Side-chain changes in a minibinder against an Enterococcus HicB-like antitoxin

A phenylalanine on a β-strand, with an isoleucine and two glutamates nearby, was the landmark of this site on the target, a HicB-like antitoxin domain-containing protein from Enterococcus. All structures and binding effects here were computed, and none has been tested experimentally.

Target sequence: MIFYGKSPIIVYPAIFSPENNTYNVTFPDVAEAITFGEDIPEDVIMAQSALGLALYERTQIPPASSPKDIHLKSDEDFVVMISLDLNEYRRKNHAKIVRKNTSIPEWLNILAEKENINFSQTLTDALKQKLGV

Starting binder, 94 residues: SEEQEERREEFTREATRLLRRLMRSRRDPEALLEAFRELARFVRDILSPEDRERLDAIQALAEEHGVDPEEDADAARAVMEVLVVRAGQELERQ

The predicted pose of the binder on its target:
């Protein structure tokens, strides 16, 4: 892991395993970081997101394995080194995105802030209709 | 331990399968809701009480309103990916 200054970049090996025309993504060092995508660019984006979700609340992060020490179960699997600016991810997930709008029920705001979930406009509108607002 | 590693591998395999089923179902409202239910059942007992409450609230709204696959599939995936990560973290804590 290389860190210099105040925003270290973390790097972890991911295993990309083909399934049909897509890839499953797992991390030997971060078991809960599980995702997949429809192609390699999406797999990388989703892998970064899964890694951030798994690690952003941790005070100590696990050491990264060397890619040469990873045992692949299939000849079709391959290792991709996934990088993430964890401090930037933490700042992004602490940013206040919720506008002040008293028409939105408070418990929806709590769910969105706790999960840092950006509900689609359609789902938000459906929840408003359900709640009579 | 060997038992913990087996639980972790099984969790990874099932979570991946169920997440993929969720996304394969994204164009059919009944299939999307059923895939969401199955993934919810899988993670619910593993999740912390707080995360169970969140899951139950979201699921109740999806059940009552229904879901529009073209509008809601990305949100459903995002919600479930968060909850899968949190369930995996609970599994690591023992």
């Amino acid at each position: 892991m290389i860190f210099y200054g105040k925003s270290p970049i973390i790097v972890y090996p991911a295993i990309f395993s083909p399934e049909n025309n897509t890839y499953n993504v797992t991390f030997p060092d971060v078991a809960e970081a599980i995702t997949f995508g429809e192609d390699i660019p999406e797999d990388v984006i989703m892998a970064q997101s899964a890694l951030g979700l798994a690690l952003y609340e941790r005070t100590q992060i696990p050491p990264a394995s060397s890619p040469k020490d990873i045992h692949l179960k299939s000849d079709e699997d391959f290792v991709v080194m996934i990088s993430l600016d964890l401090n930037e991810y933490r700042r992004k997930n602490h940013a206040k995105i919720v506008r002040k709008n008293t028409s939105i029920p408070e418990w929806l705001n709590i769910l969105a802030e706790k999960e840092n979930i950006n509900f689609s406009q359609t789902l938000t509108d459906a929840l408003k209709q359900k709640l009579g607002v | 331990s060997e038992e913990q590693e087996e639980r972790r591998e099984e969790f990874t395999r099932e979570a991946t399968r169920l997440l993929r089923r969720l996304m394969r179902s994204r164009r059919d409202p009944e299939a999307l809701l059923e895939a969401f239910r199955e993934l919810a059942r899988f993670v619910r007992d593993i999740l912390s009480p707080e995360d169970r409450e969140r899951l139950d609230a979201i699921q109740a709204l999806a059940e009552e309103h229904g879901v529009d696959p073209e509008e809601d599939a990305d949100a459903a995936r995002a919600v479930m990916e968060v909850l899968v990560v949190r369930a995996g973290q609970e599994l690591e804590r023992q």

Binder helix 1 lay across that phenylalanine, F36, and the target's I34, N24 and E19. Helix 4 reached F36 too, along with target E32, E42, M46, L53 and A54, while helix 3 met target K130. Each round changed the running best and was compared with it.

1. R54E, in binder helix 3, left predicted binding about the same. Neither the arginine nor the glutamate had a steady partner on the target. The binder shifted, bringing its I58 against target P105 and its V79 against target W107, but these contacts gave no net advantage. The starting design remained the running best.

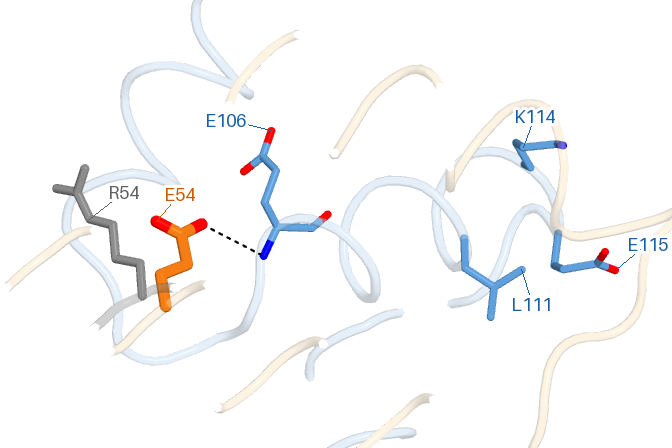
R54E with target E106, L111, K114 and E115, showing the old side chain in gray, the new one in orange and target residues in blue. Throughout, dashed lines are the polar contacts of just the one model drawn; only those that persist from model to model count as bonds in the text.

2. L19R, in helix 1, made predicted binding far weaker. The leucine had rested against target F36, and with arginine the binder could not be placed reliably. A long, charged side chain was probably a poor substitute for compact hydrocarbon against this ring. Leucine stayed.

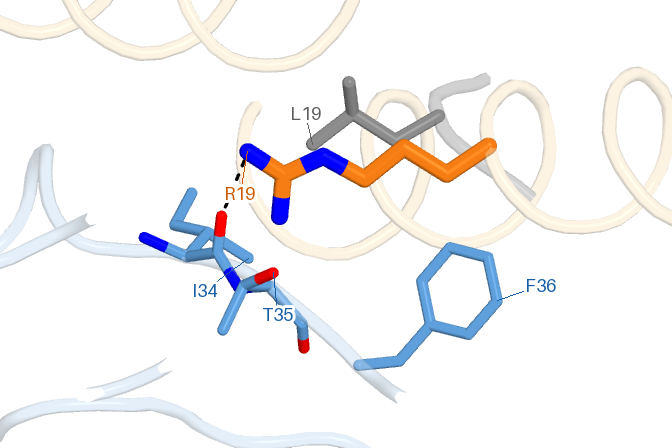
L19R beside target I34, T35 and F36.

3. With D72L, near the start of helix 4, the design ranked lower. The aspartate had only grazed target S120, yet the variant's binding arrangement was uncertain. So light a contact did not explain the loss, and the change was dropped.

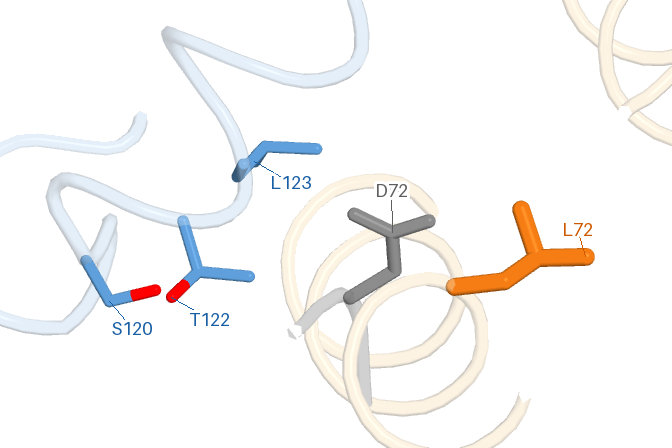
D72L with target S120, T122 and L123.

4. R20Y, in helix 1, brought a large predicted loss. The arginine had lain against target E19 and F36, formed a salt bridge with E19, and hydrogen-bonded to T22 and N24. The variant gave no dependable model of the complex. Tyrosine can cover an aromatic ring, but it presumably could not replace the charge and multiple hydrogen-bond donors of arginine.

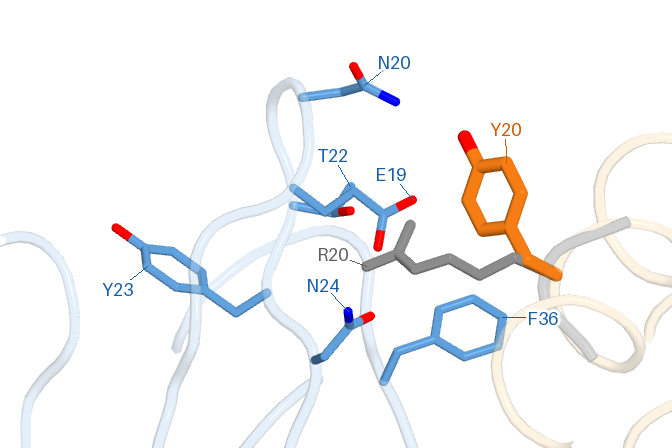
R20Y laid onto the earlier design's pose, with target E19, T22, N24 and F36.

5. Predicted affinity decreased with A15L in helix 1. Alanine had just reached target I34, whereas leucine made fuller contact and the binder moved. The extra bulk may have disturbed the fit around an isoleucine already covered by binder F11 and T12, so more contact did not mean a better design.

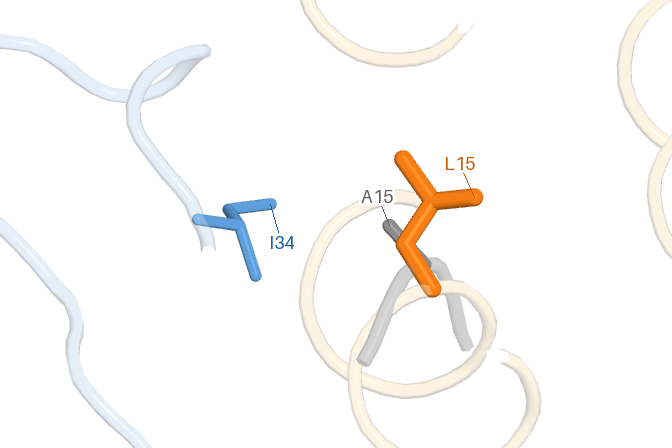
A15L next to target I34.

6. The predicted effect of R86Q, in helix 4, was negative. Light contacts with target Y56 and E57 gave way to a light one with W107. As the binder shifted, its F11 and T12 left target I34 and its R20 left F36. New contacts from binder T12, L19 and R20 to target T26, I34 and N24, respectively, apparently did not compensate.

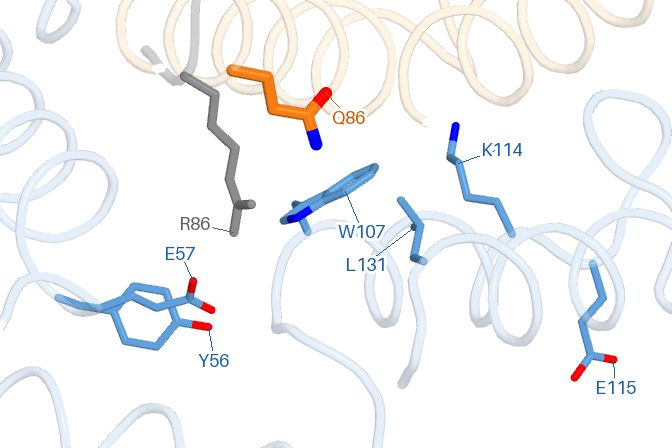
R86Q with target Y56, E57 and W107.

7. G88N, late in helix 4, weakened predicted binding. Glycine had skimmed target E32, and the asparagine variant had no well-defined placement. There may have been little room for a larger polar group, though no reliable structure showed it.

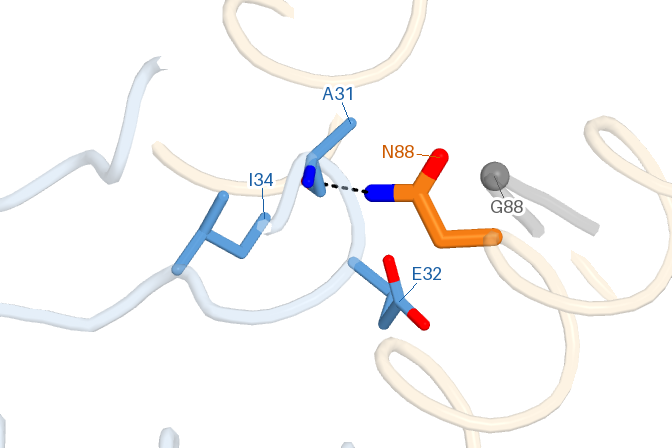
G88N near target A31, E32 and I34.

8. F11M, in helix 1, ranked lower. The phenylalanine had sat against target I34, and with methionine the binder's position became uncertain. Both are hydrophobic, which suggests that the ring's shape or rigidity mattered as well. The starting design was still the running best.

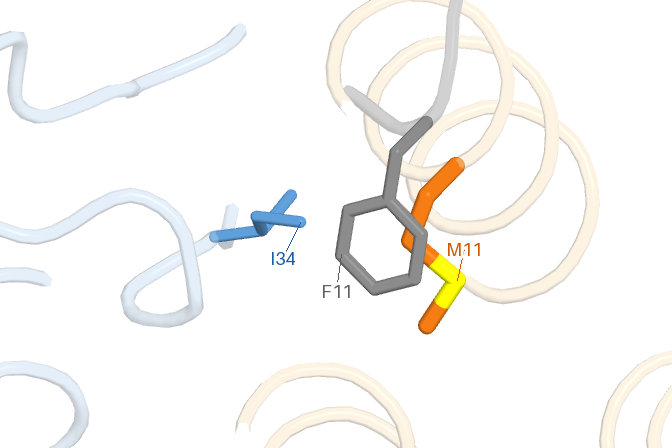
F11M beside target I34.

9. L61E, in helix 3, produced a predicted gain. Leucine had brushed target L108 and K130, while glutamate held no steady contact in the shifted complex. An acid may have suited the surroundings of K130, but no salt bridge from E61 appeared, so the contacts left the gain unexplained. This variant became the running best.

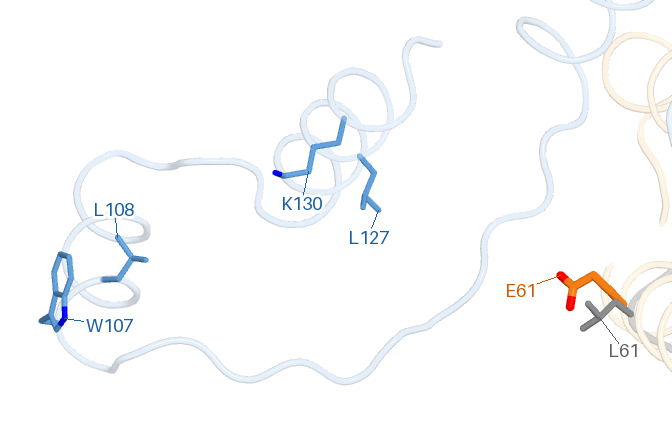
L61E with target W107, L108, L127 and K130.

10. R54E and V67F together increased predicted affinity. Neither position had held a steady contact before. In the new arrangement, binder E54 lay against target P105 and W107, and F67, in the loop before helix 4, reached target L123. The larger ring plausibly covered hydrophobic surface beyond valine's reach. R54E alone had been neutral, but that was without E61, so the credit could not be divided. Both changes were carried forward.

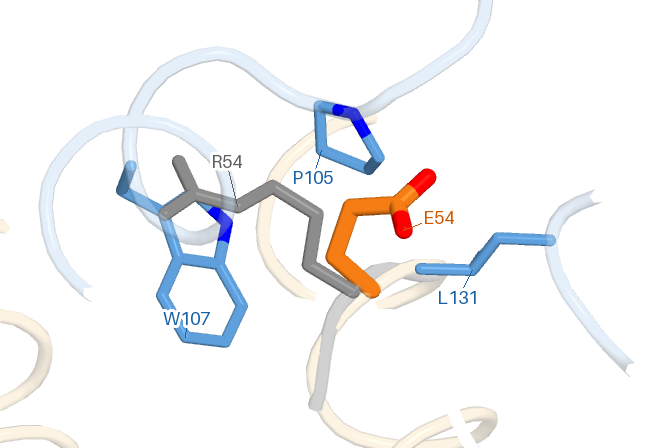
R54E with target P105, W107 and L131, the old binder laid onto the new pose.

11. Pairing F11Y in helix 1 with E71N in helix 4 gave a predicted loss. Tyrosine kept the contact with target I34, but the binder shifted and asparagine lacked the glutamate's contact with target S120. The added hydroxyl, the lost contact or both could have been responsible. Neither change was kept.

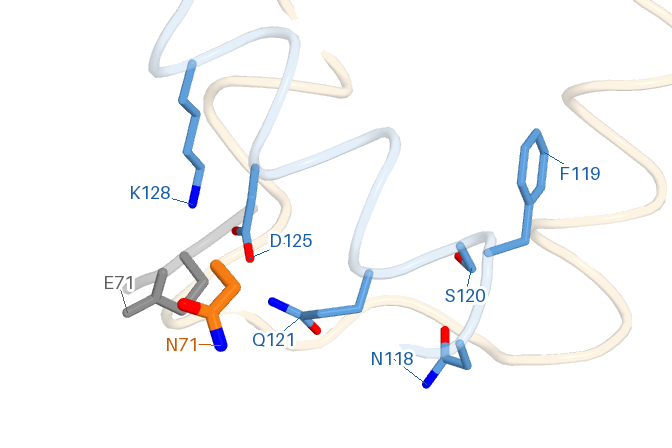
E71N with target N118, F119, S120 and Q121.

12. With E61Y, predicted binding was far weaker. Glutamate had by now been lightly touching target K130, and tyrosine settled against L131 instead. The binder moved, and its R20 gained a hydrogen bond to the backbone of target Y23. These added contacts did not account for the loss, although the bulky ring may have forced a poorer overall fit.

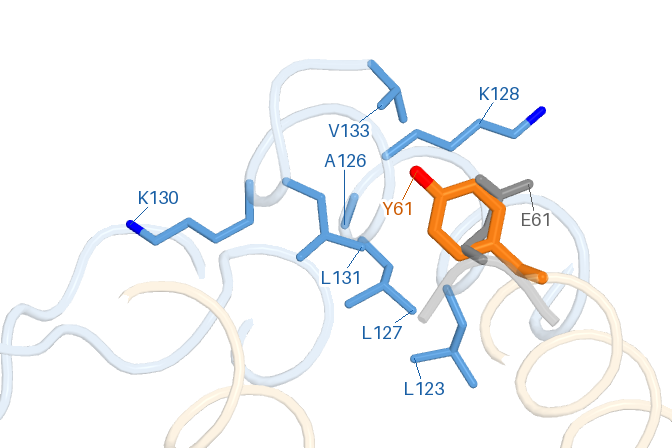
E61Y among target L127, K130 and L131.

13. D72P and G88A, both in helix 4, ranked far lower as a pair. The aspartate's contact with target S120, firmer in this running best, disappeared, while alanine pressed more closely on target E32 than glycine had. Proline could have altered the start of the helix, or the added methyl could have nudged the binder aside. The binder did move, but the two effects could not be separated.

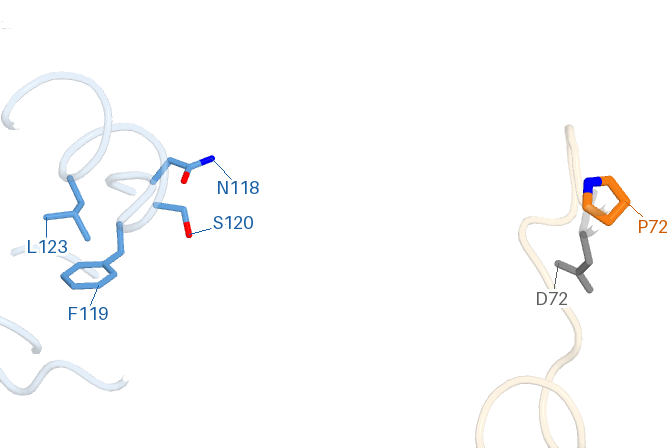
D72P with target N118, F119, S120 and L123.

14. A78G, within helix 4, had a negative predicted effect. Neither residue made steady contact with the target, so the contacts offered no direct explanation, though the binder shifted. Glycine favors helices less than alanine and may have loosened the segment carrying the binder's interface residues R77 and E81.

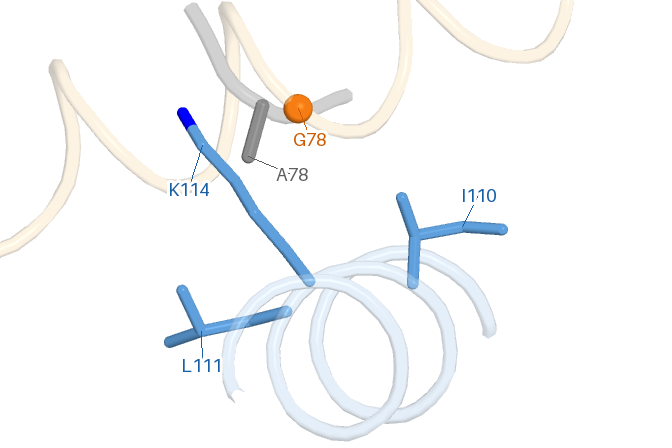
A78G with target I110, L111 and K114.

15. Predicted affinity decreased with Q89H, near the end of helix 4. Glutamine had leaned on target E32 and hydrogen-bonded to the backbone of A54. Histidine bonded to E32 instead, and in the shifted complex binder R20 gained a bond to the backbone of target Y23. The flexible amide seemed better suited to spanning E32 and A54, and it was retained.

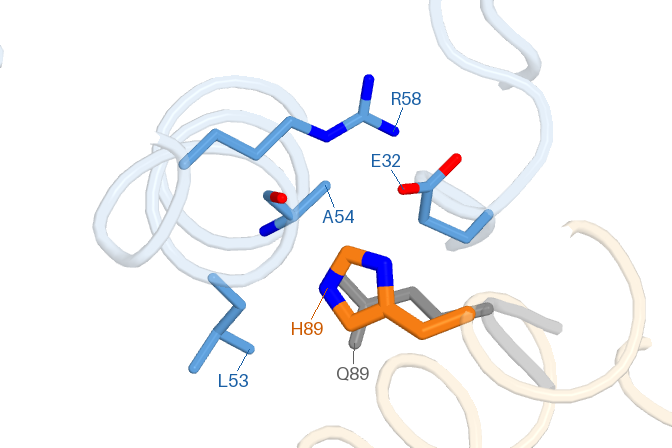
Q89H with target E32, L53, A54 and R58.

16. T16L, in helix 1, strengthened predicted binding. Threonine had contacted only target N24. With a shift of the binder, leucine kept that contact and extended to I34 and T35. It probably filled the space along the strand more completely, and it also favors a helix more than threonine does. The change joined the running best.

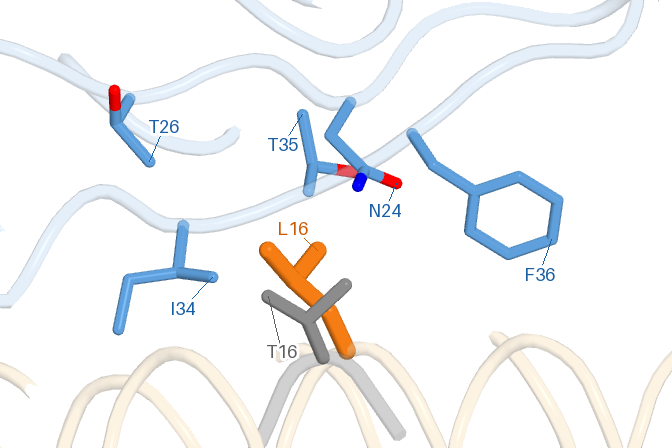
T16L with target N24, I34, T35 and F36.

17. D72Q made no appreciable difference to predicted binding. The aspartate had come to rest against target F119, and glutamine gave up that contact as the binder moved. Neither the contact nor the negative charge appeared essential in this background. The running best kept D72.

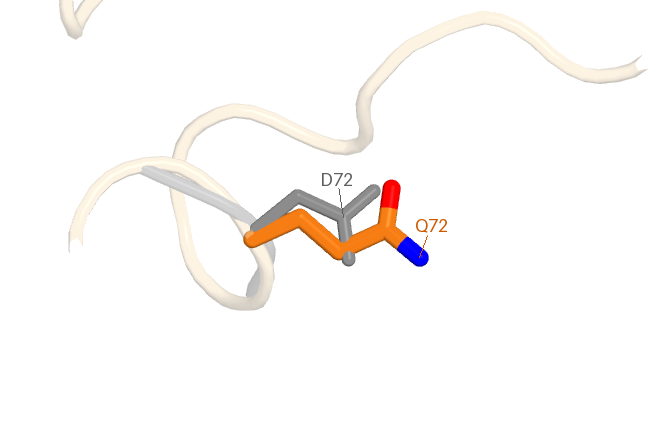
D72Q with the old binder laid onto the new pose and no target residue close enough to be drawn.

18. E61L combined with D72Q ranked about level with the running best. In the shifted complex, binder position 61 traded a faint contact with target F119 for one with W107, and position 72 again lost F119. Since D72Q alone was neutral, the earlier advantage of glutamate over leucine seemed to depend on the rest of the design. Neither change was adopted.

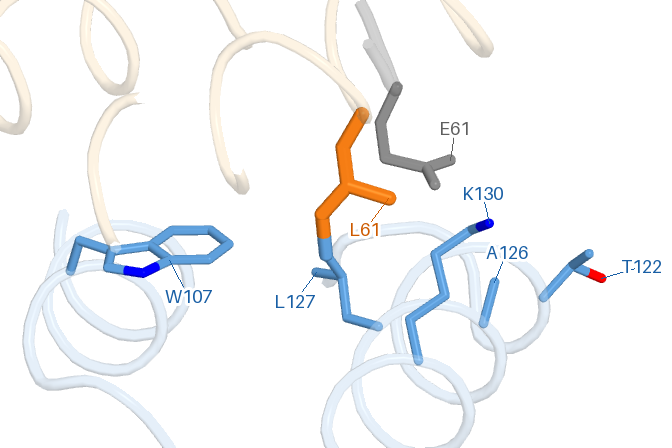
E61L with target W107, A126, L127 and K130.

The best design overall came from round 16. It carried T16L, R54E, L61E and V67F, ranked far higher than the start, and had a confidently predicted interface.

Final binder: SEEQEERREEFTREALRLLRRLMRSRRDPEALLEAFRELARFVRDILSPEDREELDAIQAEAEEHGFDPEEDADAARAVMEVLVVRAGQELERQ

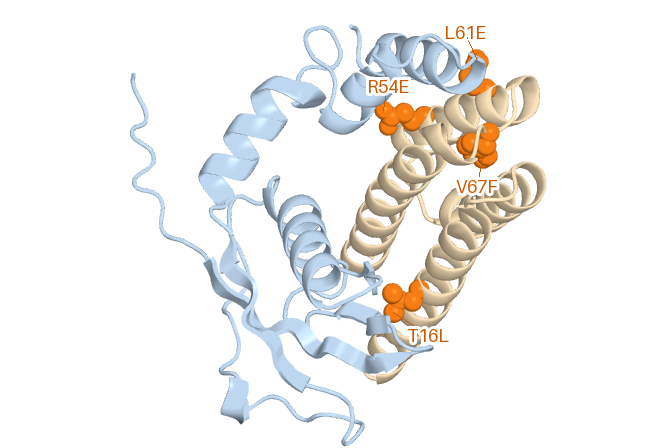
The whole final complex, with the target in pale blue, the binder in pale orange and side chains that differ from the start as orange spheres.

The predictions favored hydrophobic cover over target I34 to F36, supplied by binder F11, L16 and L19, next to an arginine at position 20 that paired with target E19 and bonded to T22 and N24. On helix 4, they favored glutamine at 89 for reaching the backbone of target A54. Binder R77 formed a salt bridge with target E42, E81 bonded to target T35, and V82 and V85 covered target L53, although these positions were never varied.

Elsewhere, the predictions favored binder E54 and F67 as a pair, with the ring ending up against target F119. In that setting, binder position 61 accepted glutamate or leucine, and 72 accepted aspartate or glutamine. The clearest changes to avoid were arginine at 19, tyrosine at 20 or 61, and D72P combined with G88A. Smaller predicted losses argued against methionine at 11, leucine at 15 or 72, glycine at 78, glutamine at 86, asparagine at 88, histidine at 89, and F11Y combined with E71N.